# Substitutions in a minibinder against a Bacillus SLH domain-containing protein

The starting design was a helical minibinder of 82 residues, modelled with its first helix, fourth helix and C-terminal tip against an SLH domain-containing protein from Bacillus.

Target sequence: MKKLIISGVCVAVFGTTFFANNSMAETSGNTTNQGIQAASTQTSKFIDVPDWHWAYDEINYMVDHKIMLGYHNGYFGAVEKITREELAAFLYRTVKIPDRDMSQPLPFNDINDSMFKKEIAAGYKSGIFSSASDGRFNPKGIVTRAELAQTFKNAFGLNKKFDHQFNDTQGHWANEAVEILYSNGITGGVGNNNFNPDGTVTREQLAVFLYRAIPMSIKDLRDNAK

Starting binder sequence: MSLTKPEQIFELLRQLLRRVAGTVLPGDDPDMTAEDIVDILLKEVSDPEVKRQLEKIKRMLQNGDDDDDIIEAVKKLQKSQI

Structure prediction before any mutation:
């Protein structure tokens, strides 16, 4: 319960230590916890994301729609690298992947301790993540830019709109997914016609990638429903 | 927390240089300016469009253009490099 509740809120991606004080979702009668928690976590304004931050608007969009959340210590963690289980959770929230029947086991032998088993299951059964021959999901593994490209192609159902070839992705297993992301305006590469497919993805970069990947029609619906 | 707008411009450009060059500048050089970082970026980048945007930012710095306009130009360039 405690870990799952924290898992379902802003620190679900990183565990429970910041929400472990159990003060988030109580009645108005618990003012001490609510007051302390509200003062220490400014969900739309973070110490490491000032209003001049290059991804300020995209980060705030993710926070406002509860797709990506900050830490209890007032930080977003903007430069921290994304893990594979965290990516599963963020995509689950972004595309609102429906829960799936869990009667059959998943083909992963290393997710029993993950607090994101449900999100991993939903992503796998929806075709966002595939099985591996060694039976591993690698939930604590750092996401590569190539892996992000492939999961985004699958999660958002993207198709290539025009041809483009990066210098460093020719012959790479993710080449098609990378071209698709570029042609959909999700990535611009890292300069000099390079993608950097084995590079990592930070939380601030992911916020921008997710924002670009969400169709404008869906963003309009979410803004109007607020 | 209370960076001035020139300090914000400097920090945005420093972050872009770290991304492009993959190197953190050694320590804080108190004599380094925002224009110095743009000059380093111009040496590291070969993409003609990125060079044009960096030259524009350099001219804006030299002309003393409005800091909010410079901040927006640097932010737009940073977003284009991911």
């Amino acid at each position: 319960m405690k870990k799952l509740i924290i898992s379902g809120v802003c620190v679900a991606v990183f565990g429970t230590t910041f929400f472990a004080n159990n003060s988030m979702a109580e009645t108005s009668g618990n003012t001490t916890n609510q007051g302390i928690q509200a003062a220490s976590t400014q969900t739309s304004k973070f110490i490491d994301v000032p209003d001049w931050h290059w991804a300020y608007d995209e980060i705030n969009y993710m926070v406002d729609h509860k797709i990506m959340l900050g830490y209890h210590n007032g930080y977003f963690g903007a430069v921290e690298k994304i893990t594979r289980e965290e990516l599963a959770a963020f995509l689950y929230r972004t595309v609102k992947i429906p829960d799936r029947d869990m009667s059959q086991p998943l083909p992963f032998n290393d997710i029993n301790d993950s607090m994101f088993k449900k999100e991993i299951a939903a992503g796998y059964k929806s075709g966002i993540f595939s099985s591996a021959s060694d039976g591993r999901f690698n939930p604590k593994g750092i996401v590569t830019r190539a892996e992000l490209a492939q999961t985004f192609k699958n999660a958002f159902g993207l198709n290539k709109k025009f041809d483009h070839q990066f210098n460093d992705t020719q012959g790479h297993w993710a080449n098609e997914a990378v071209e698709i992301l570029y042609s959909n305006g999700i990535t611009g590469g890292v300069g000099n016609n390079n993608f950097n497919p084995d590079g990592t993805v930070t939380r601030e970069q992911l916020a921008v990638f997710l924002y670009r990947a969400i169709p404008m029609s869906i963003k309009d619906l979410r803004d109007n429903a607020k | 927390m209370s960076l001035t707008k020139p300090e914000q411009i400097f920090e945005l450009l420093r972050q872009l240089l770290r991304r492009v060059a993959g190197t953190v500048l050694p320590g804080d050089d108190p004599d380094m300016t925002a224009e110095d970082i743009v000059d380093i970026l111009l040496k590291e980048v070969s993409d003609p469009e990125v060079k044009r945007q960096l030259e524009k930012i350099k001219r804006m710095l030299q002309n003393g253009d409005d800091d909010d306009d410079i901040i927006e130009a640097v932010k737009k360039l940073q977003k284009s490099q991911i």

Near the binder's N-terminus, Leu3, Gln8, Glu11 and Leu12 gathered around target Trp52. In its fourth helix, Lys75, Gln78 and Lys79 lay against target Trp54, and its last residue, Ile82, rested on target Trp54, Val208 and Phe209. All structures and effects on binding were computed rather than measured. Each design below was made from the working design, the best one so far, which was initially the starting sequence.

## Ser46→Glu

If Ser46→Glu were made, binding would probably be untouched, according to the prediction. Ser46, in a binder loop, hydrogen-bonded to target Asn192 through both side chain and backbone. Glutamate kept the backbone bond and lay against Asn192, suggesting that the serine hydroxyl was dispensable. The working design retained serine.

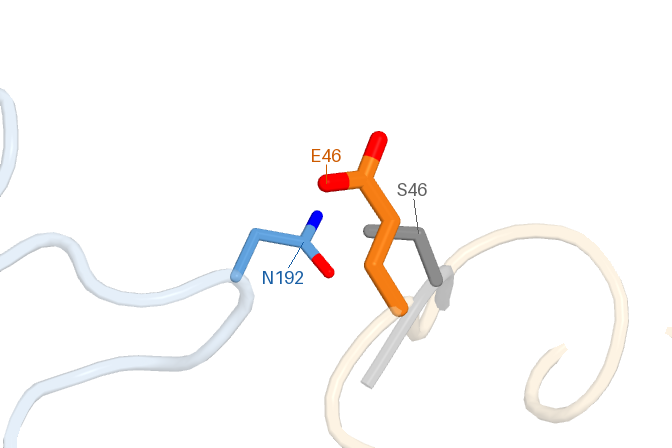
Ser46→Glu beside target Asn192, with the old side chain in gray, the new one in orange and target residues in blue. Dashes in these pictures mark polar contacts in a single prediction; only those that persist from model to model count as bonds in the text.

## Arg19→Thr + Gln78→Trp

Should the binder carry Arg19→Thr + Gln78→Trp, its affinity was expected to hold steady. Arg19, in the first helix, had only grazed target Trp54, Glu204 and Gln205, and the shorter threonine made no lasting contact. In the fourth helix, tryptophan lay against target Trp54 as glutamine had. The binder shifted, but the added aromatic surface brought no evident net benefit, and neither substitution was kept.

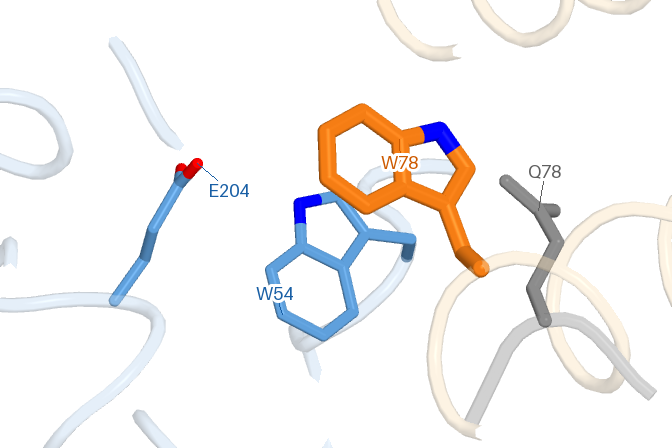
Gln78→Trp with target Trp54 and Glu204.

## Lys79→Thr + Ser80→Ala

Versus the working design, Lys79→Thr + Ser80→Ala was predicted to bind far worse. Lys79 had leaned on target Trp54, formed a salt bridge with target Glu58 and hydrogen-bonded through its backbone to target Arg212. Its helix neighbor Ser80 only brushed target Gly188, Gly189 and Arg212. The variant could not be placed reliably and was discarded. Losing the long, positive lysine was the likelier cause, although this design did not separate the substitutions.

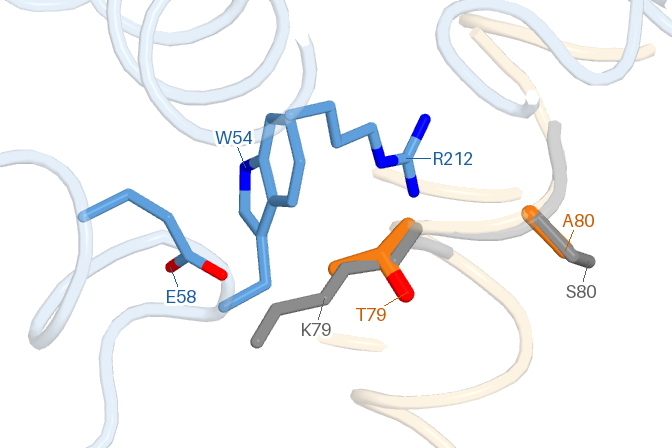
Lys79→Thr + Ser80→Ala laid onto the earlier pose, with target Trp54, Glu58 and Arg212.

## Ile82→Ala

If Ile82→Ala were made, predicted binding would be severely compromised. The terminal isoleucine covered a hydrophobic patch formed by target Trp54, Val208 and Phe209, while its backbone hydrogen-bonded to target Arg145, Thr187 and Gly189. With alanine, no dependable binding arrangement emerged. Since alanine offers the same backbone groups, the missing nonpolar bulk probably mattered, perhaps by holding those groups in position. Isoleucine stayed.

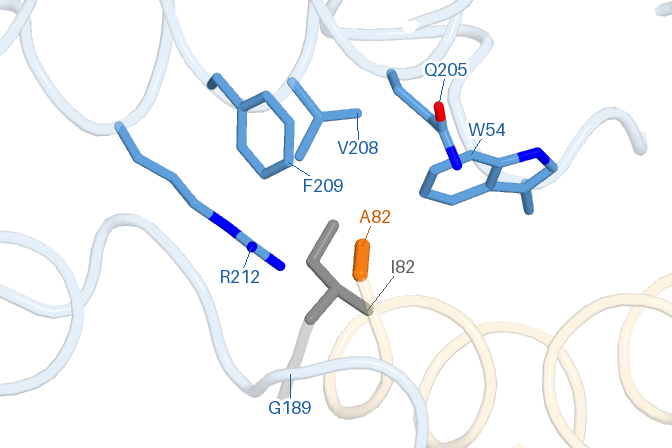
Ile82→Ala among target Trp54, Gly189, Gln205, Val208, Phe209 and Arg212.

## Ile82→Met

Should the binder carry Ile82→Met, its computed affinity would remain about level. Methionine covered the same hydrophobic patch and also reached target Gln205. The backbone bonds to target Thr187 and Gly189 persisted, though the bond to Arg145 did not. The site apparently accepted an unbranched side chain that was nonpolar and large enough. With no gain, methionine was not adopted.

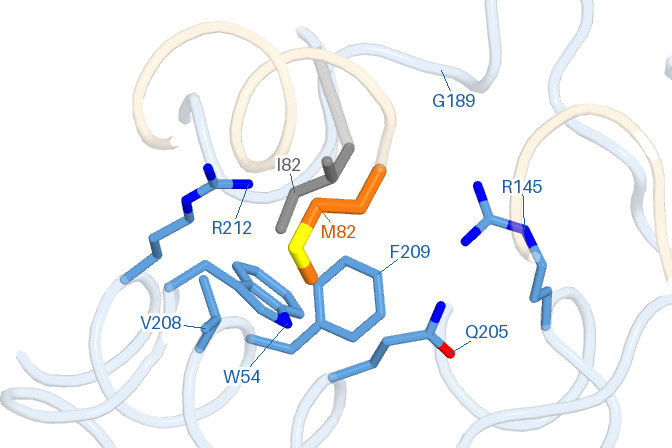
Ile82→Met among target Trp54, Arg145, Gly189, Gln205, Val208, Phe209 and Arg212.

## Arg14→Lys + Gln78→Tyr

Versus the working design, Arg14→Lys + Gln78→Tyr was modelled as binding about equally well. Arg14, in the first helix, had no regular partner, whereas lysine formed a salt bridge with target Glu204. Tyrosine preserved glutamine's contact with target Trp54. The binder also moved, so that its Leu17, Arg18 and Ala21 met target Trp52 in place of Leu3, Gln8 and Glu11. Gains and losses may have cancelled, and the pair was set aside.

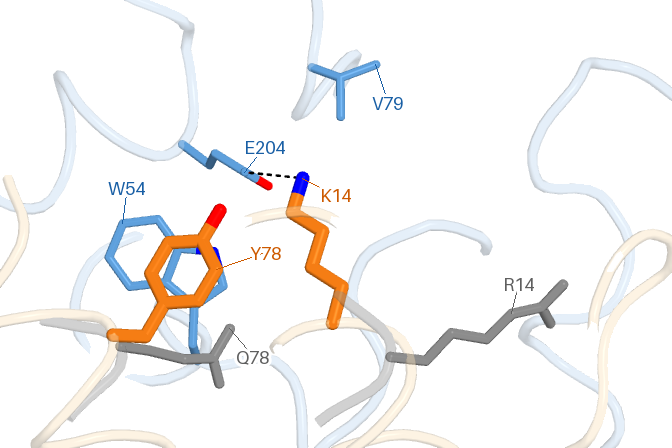
Arg14→Lys + Gln78→Tyr with target Trp54, Val79 and Glu204, the old binder laid onto the new pose.

## Gln8→Lys + Ile82→Glu

If Gln8→Lys + Ile82→Glu were made, binding was expected to be badly compromised. Gln8, in the first helix, had touched target Trp52, and Ile82 had occupied the hydrophobic patch. The variant found no convincing position and was dropped. Burying a carboxylate against nonpolar residues is costly, which made glutamate the main suspect, but a contribution from lysine could not be excluded.

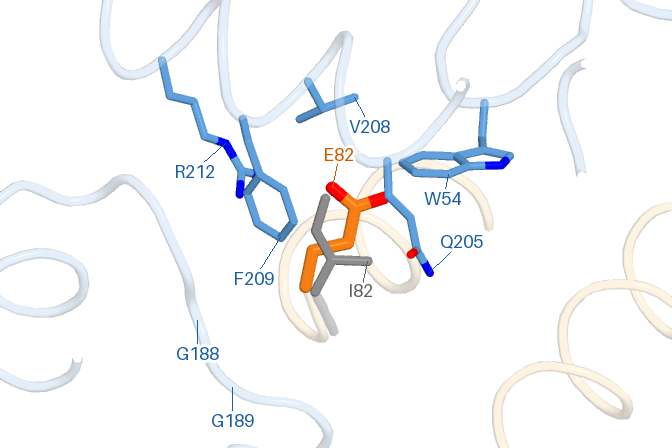
Ile82→Glu laid onto the earlier pose, with target Trp54, Gly188, Gly189, Gln205, Val208, Phe209 and Arg212.

## Arg14→Lys

Should the binder carry Arg14→Lys alone, its affinity was predicted to hold steady. Neither side chain engaged the target consistently from this first-helix position. The salt bridge seen alongside Gln78→Tyr therefore seemed to depend on that design's orientation, since lysine alone did not produce it. Arginine remained.

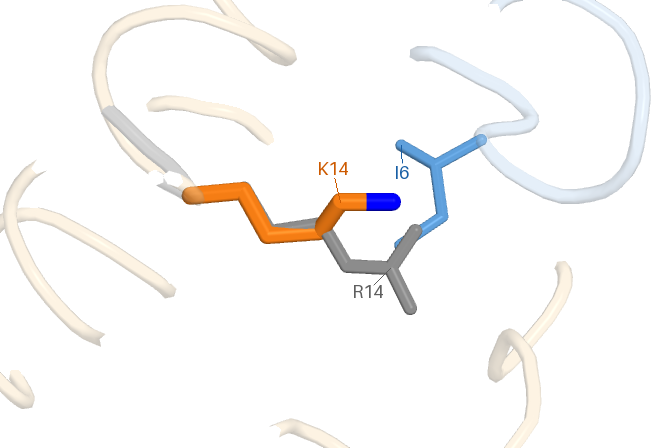
Arg14→Lys with target Ile6, the old binder laid onto the new pose.

## Leu3→Ala

Versus the working design, Leu3→Ala was computed to bind about as well. Leu3, in the binder's N-terminal loop, had rested on target Trp52, which alanine scarcely reached. This hydrophobic contact apparently contributed little, in contrast to that of Ile82. The substitution was not carried forward.

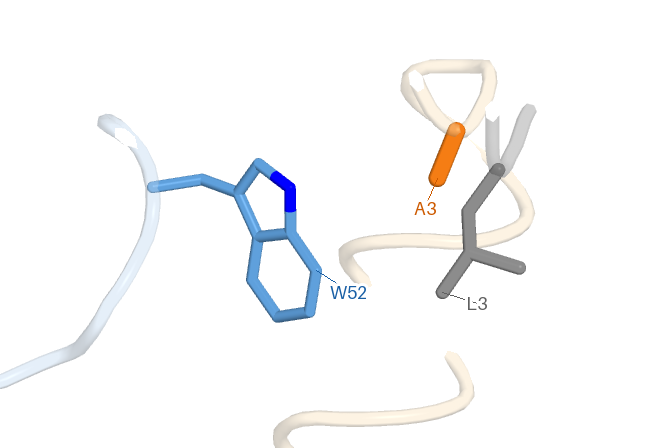
Leu3→Ala beside target Trp52.

## Lys79→Val

If Lys79→Val were made, modelled binding would be greatly weakened. The variant had no trustworthy placement, so this fourth-helix position was sensitive even with binder Ser80 intact. Lysine could lay its hydrocarbon stem on target Trp54 while extending its charge to target Glu58. Valine, like threonine, is short, uncharged and branched at the beta carbon, so both the lost salt bridge and poorer helix formation were plausible causes. Lysine was retained.

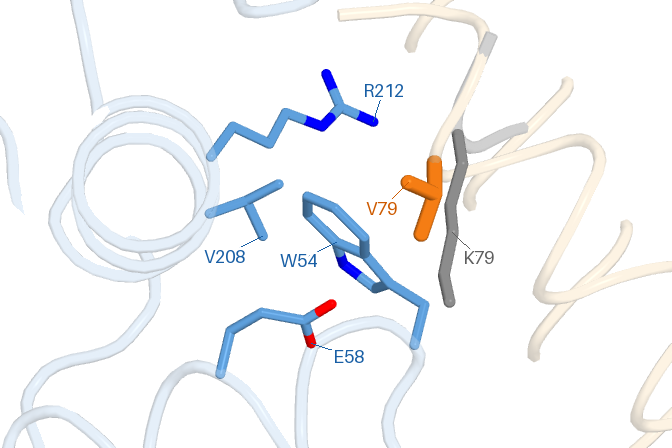
Lys79→Val with target Trp54, Glu58, Val208 and Arg212.

## Gln78→Glu

Should the binder carry Gln78→Glu, its affinity was predicted to rise sharply. Glutamate lay against target Trp54 just as glutamine had, but the binder as a whole shifted. Its Leu3, Gln8 and Glu11 left target Trp52, its Thr4 gained a hydrogen bond to target Asn196, and its Pro6 settled against target Val190 and Asn196.

The benefit may have come from this new seating, although the local contacts did not explain why a negative charge in the fourth helix should favor it. This variant became the working design.

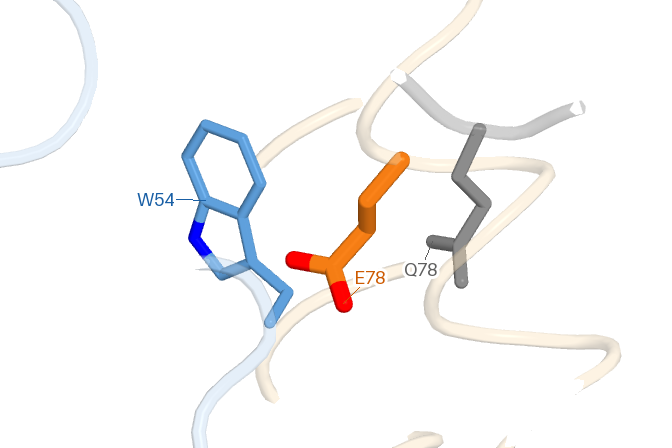
Gln78→Glu beside target Trp54.

## Asp28→Glu + Glu78→Ile

Versus the new working design, Asp28→Glu + Glu78→Ile was predicted to bind better. Position 28, in a binder loop, made no sustained target contact before or after. Isoleucine took over glutamate's contact with target Trp54, and the binder shifted again, bringing its Phe10 against target Gln205.

A nonpolar side chain may suit the tryptophan ring, and a charge at position 78 was evidently not required. Still, neither substitution was tested alone, so neither could take the credit. Both entered the working design.

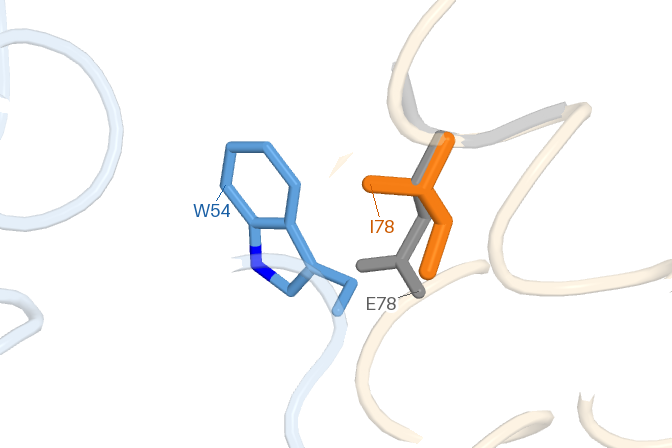
Glu78→Ile beside target Trp54.

## Ile78→Leu

If Ile78→Leu were made, predicted binding would be essentially untouched. These isomers differ in where they branch, and both rested on target Trp54. That surface seemed indifferent to the distinction, and the working design kept isoleucine.

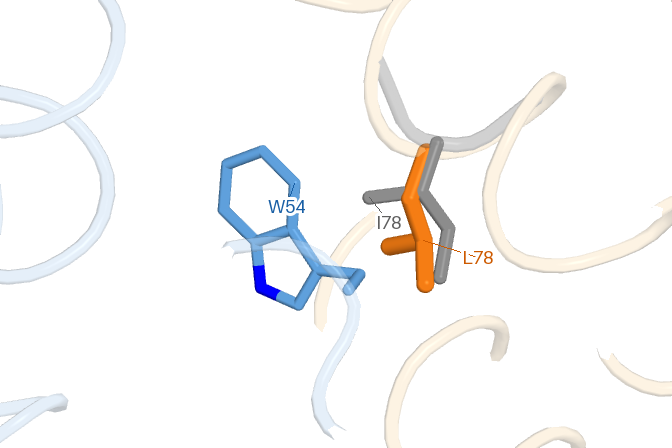
Ile78→Leu beside target Trp54.

## Gln8→Phe

Should the binder carry Gln8→Phe, its affinity was expected to stay much the same. Gln8 had left target Trp52 when the binder shifted, and phenylalanine likewise found no stable partner from this part of the first helix. The ring presumably had nothing to bury itself against, and it was not kept.

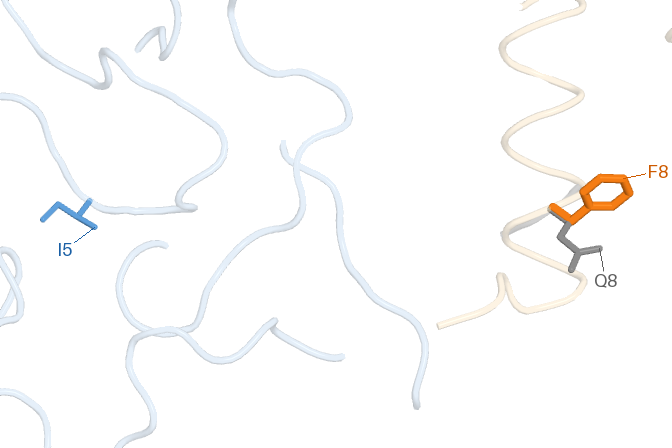
Gln8→Phe with target Ile5.

## Glu7→Met + Ile82→Arg

Versus the working design, Glu7→Met + Ile82→Arg was computed to bind far worse. Glu7, in the first helix, had hydrogen-bonded to the backbone and side chain of target Thr200. Ile82 by now touched target Gln205 and Arg212 as well as the hydrophobic patch.

The variant could not be positioned with any certainty and was rejected. Methionine lacks glutamate's strong hydrogen-bond acceptors, while arginine would bring positive charge to a nonpolar site beside target Arg212. Either or both could have been responsible.

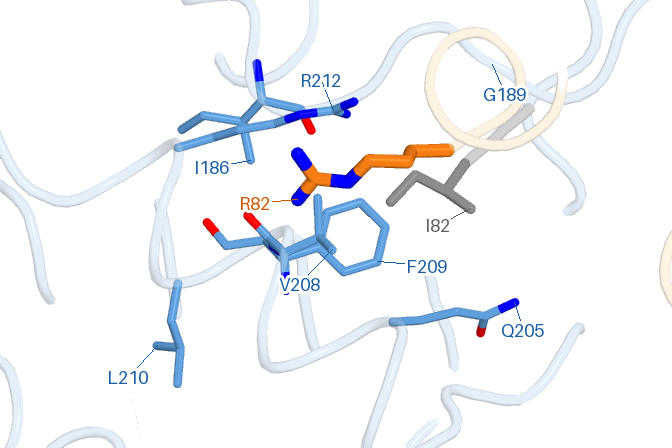
Ile82→Arg laid onto the earlier pose, with target Ile186, Gly189, Gln205, Val208, Phe209, Leu210 and Arg212.

## Leu3→Phe

If Leu3→Phe were made, computed binding would hardly change. Leu3, in the N-terminal loop, no longer held a target contact, and the larger phenylalanine merely skimmed target Lys81. The position appeared peripheral, and leucine stayed.

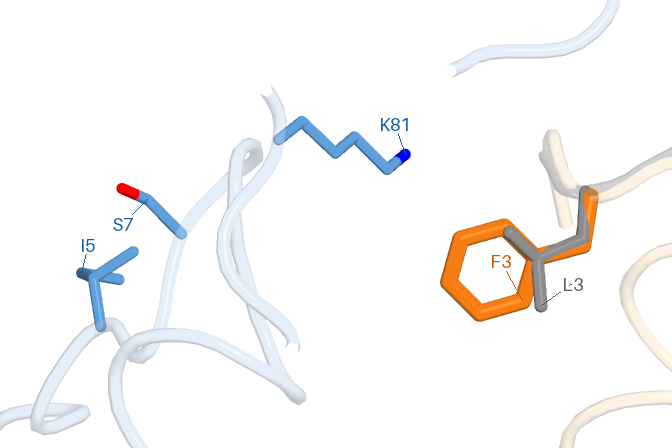
Leu3→Phe with target Ile5, Ser7 and Lys81.

## The final design: Asp28→Glu + Gln78→Ile

The best design overall carried Asp28→Glu + Gln78→Ile, having passed through glutamate at position 78. It was predicted to bind far better than the start, and its interface was modelled with confidence.

Final binder sequence: MSLTKPEQIFELLRQLLRRVAGTVLPGEDPDMTAEDIVDILLKEVSDPEVKRQLEKIKRMLQNGDDDDDIIEAVKKLIKSQI

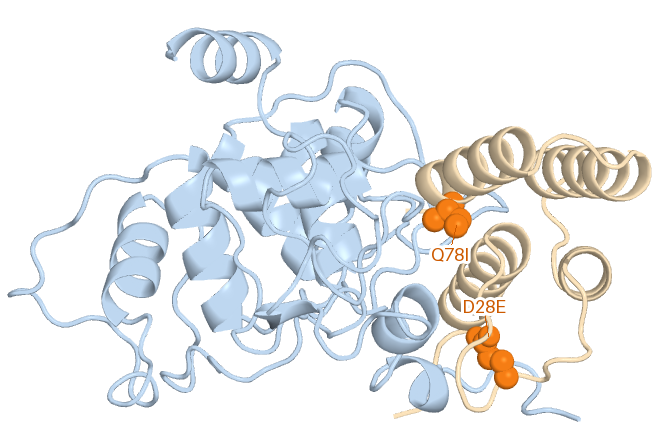
The whole final complex, with the target in pale blue, the binder in pale orange and side chains that differ from the start as orange spheres.

## What this target wants from a binder

The predictions favored an interface anchored around target Trp54. Binder position 82 called for a sizeable nonpolar side chain, isoleucine or methionine, against target Trp54, Val208 and Phe209, with its backbone bonded to target Thr187 and Gly189. Binder position 79 favored lysine, which could span target Trp54 and Glu58. At binder position 78, isoleucine and leucine fared best, both alongside Glu28, while glutamate far outperformed glutamine. Aromatic residues there, tried only in paired substitutions, gave no gain.

In the favored orientation, binder Leu17, Arg18, Ala21, Thr23, Ile71 and Lys75 surrounded target Trp52. Binder Thr4, Pro6 and Glu7 engaged the target loop bearing Val190, Asn196 and Thr200, while binder Phe10 met target Trp54 and Gln205, and binder Arg14 paired with target Glu204. The individual worth of these contacts was not established.

The predictions argued against short, beta-branched residues at binder position 79, and against alanine or, less certainly, a charge at position 82. The substitutions tried singly at binder positions 3, 8, 14 and 46 made little predicted difference.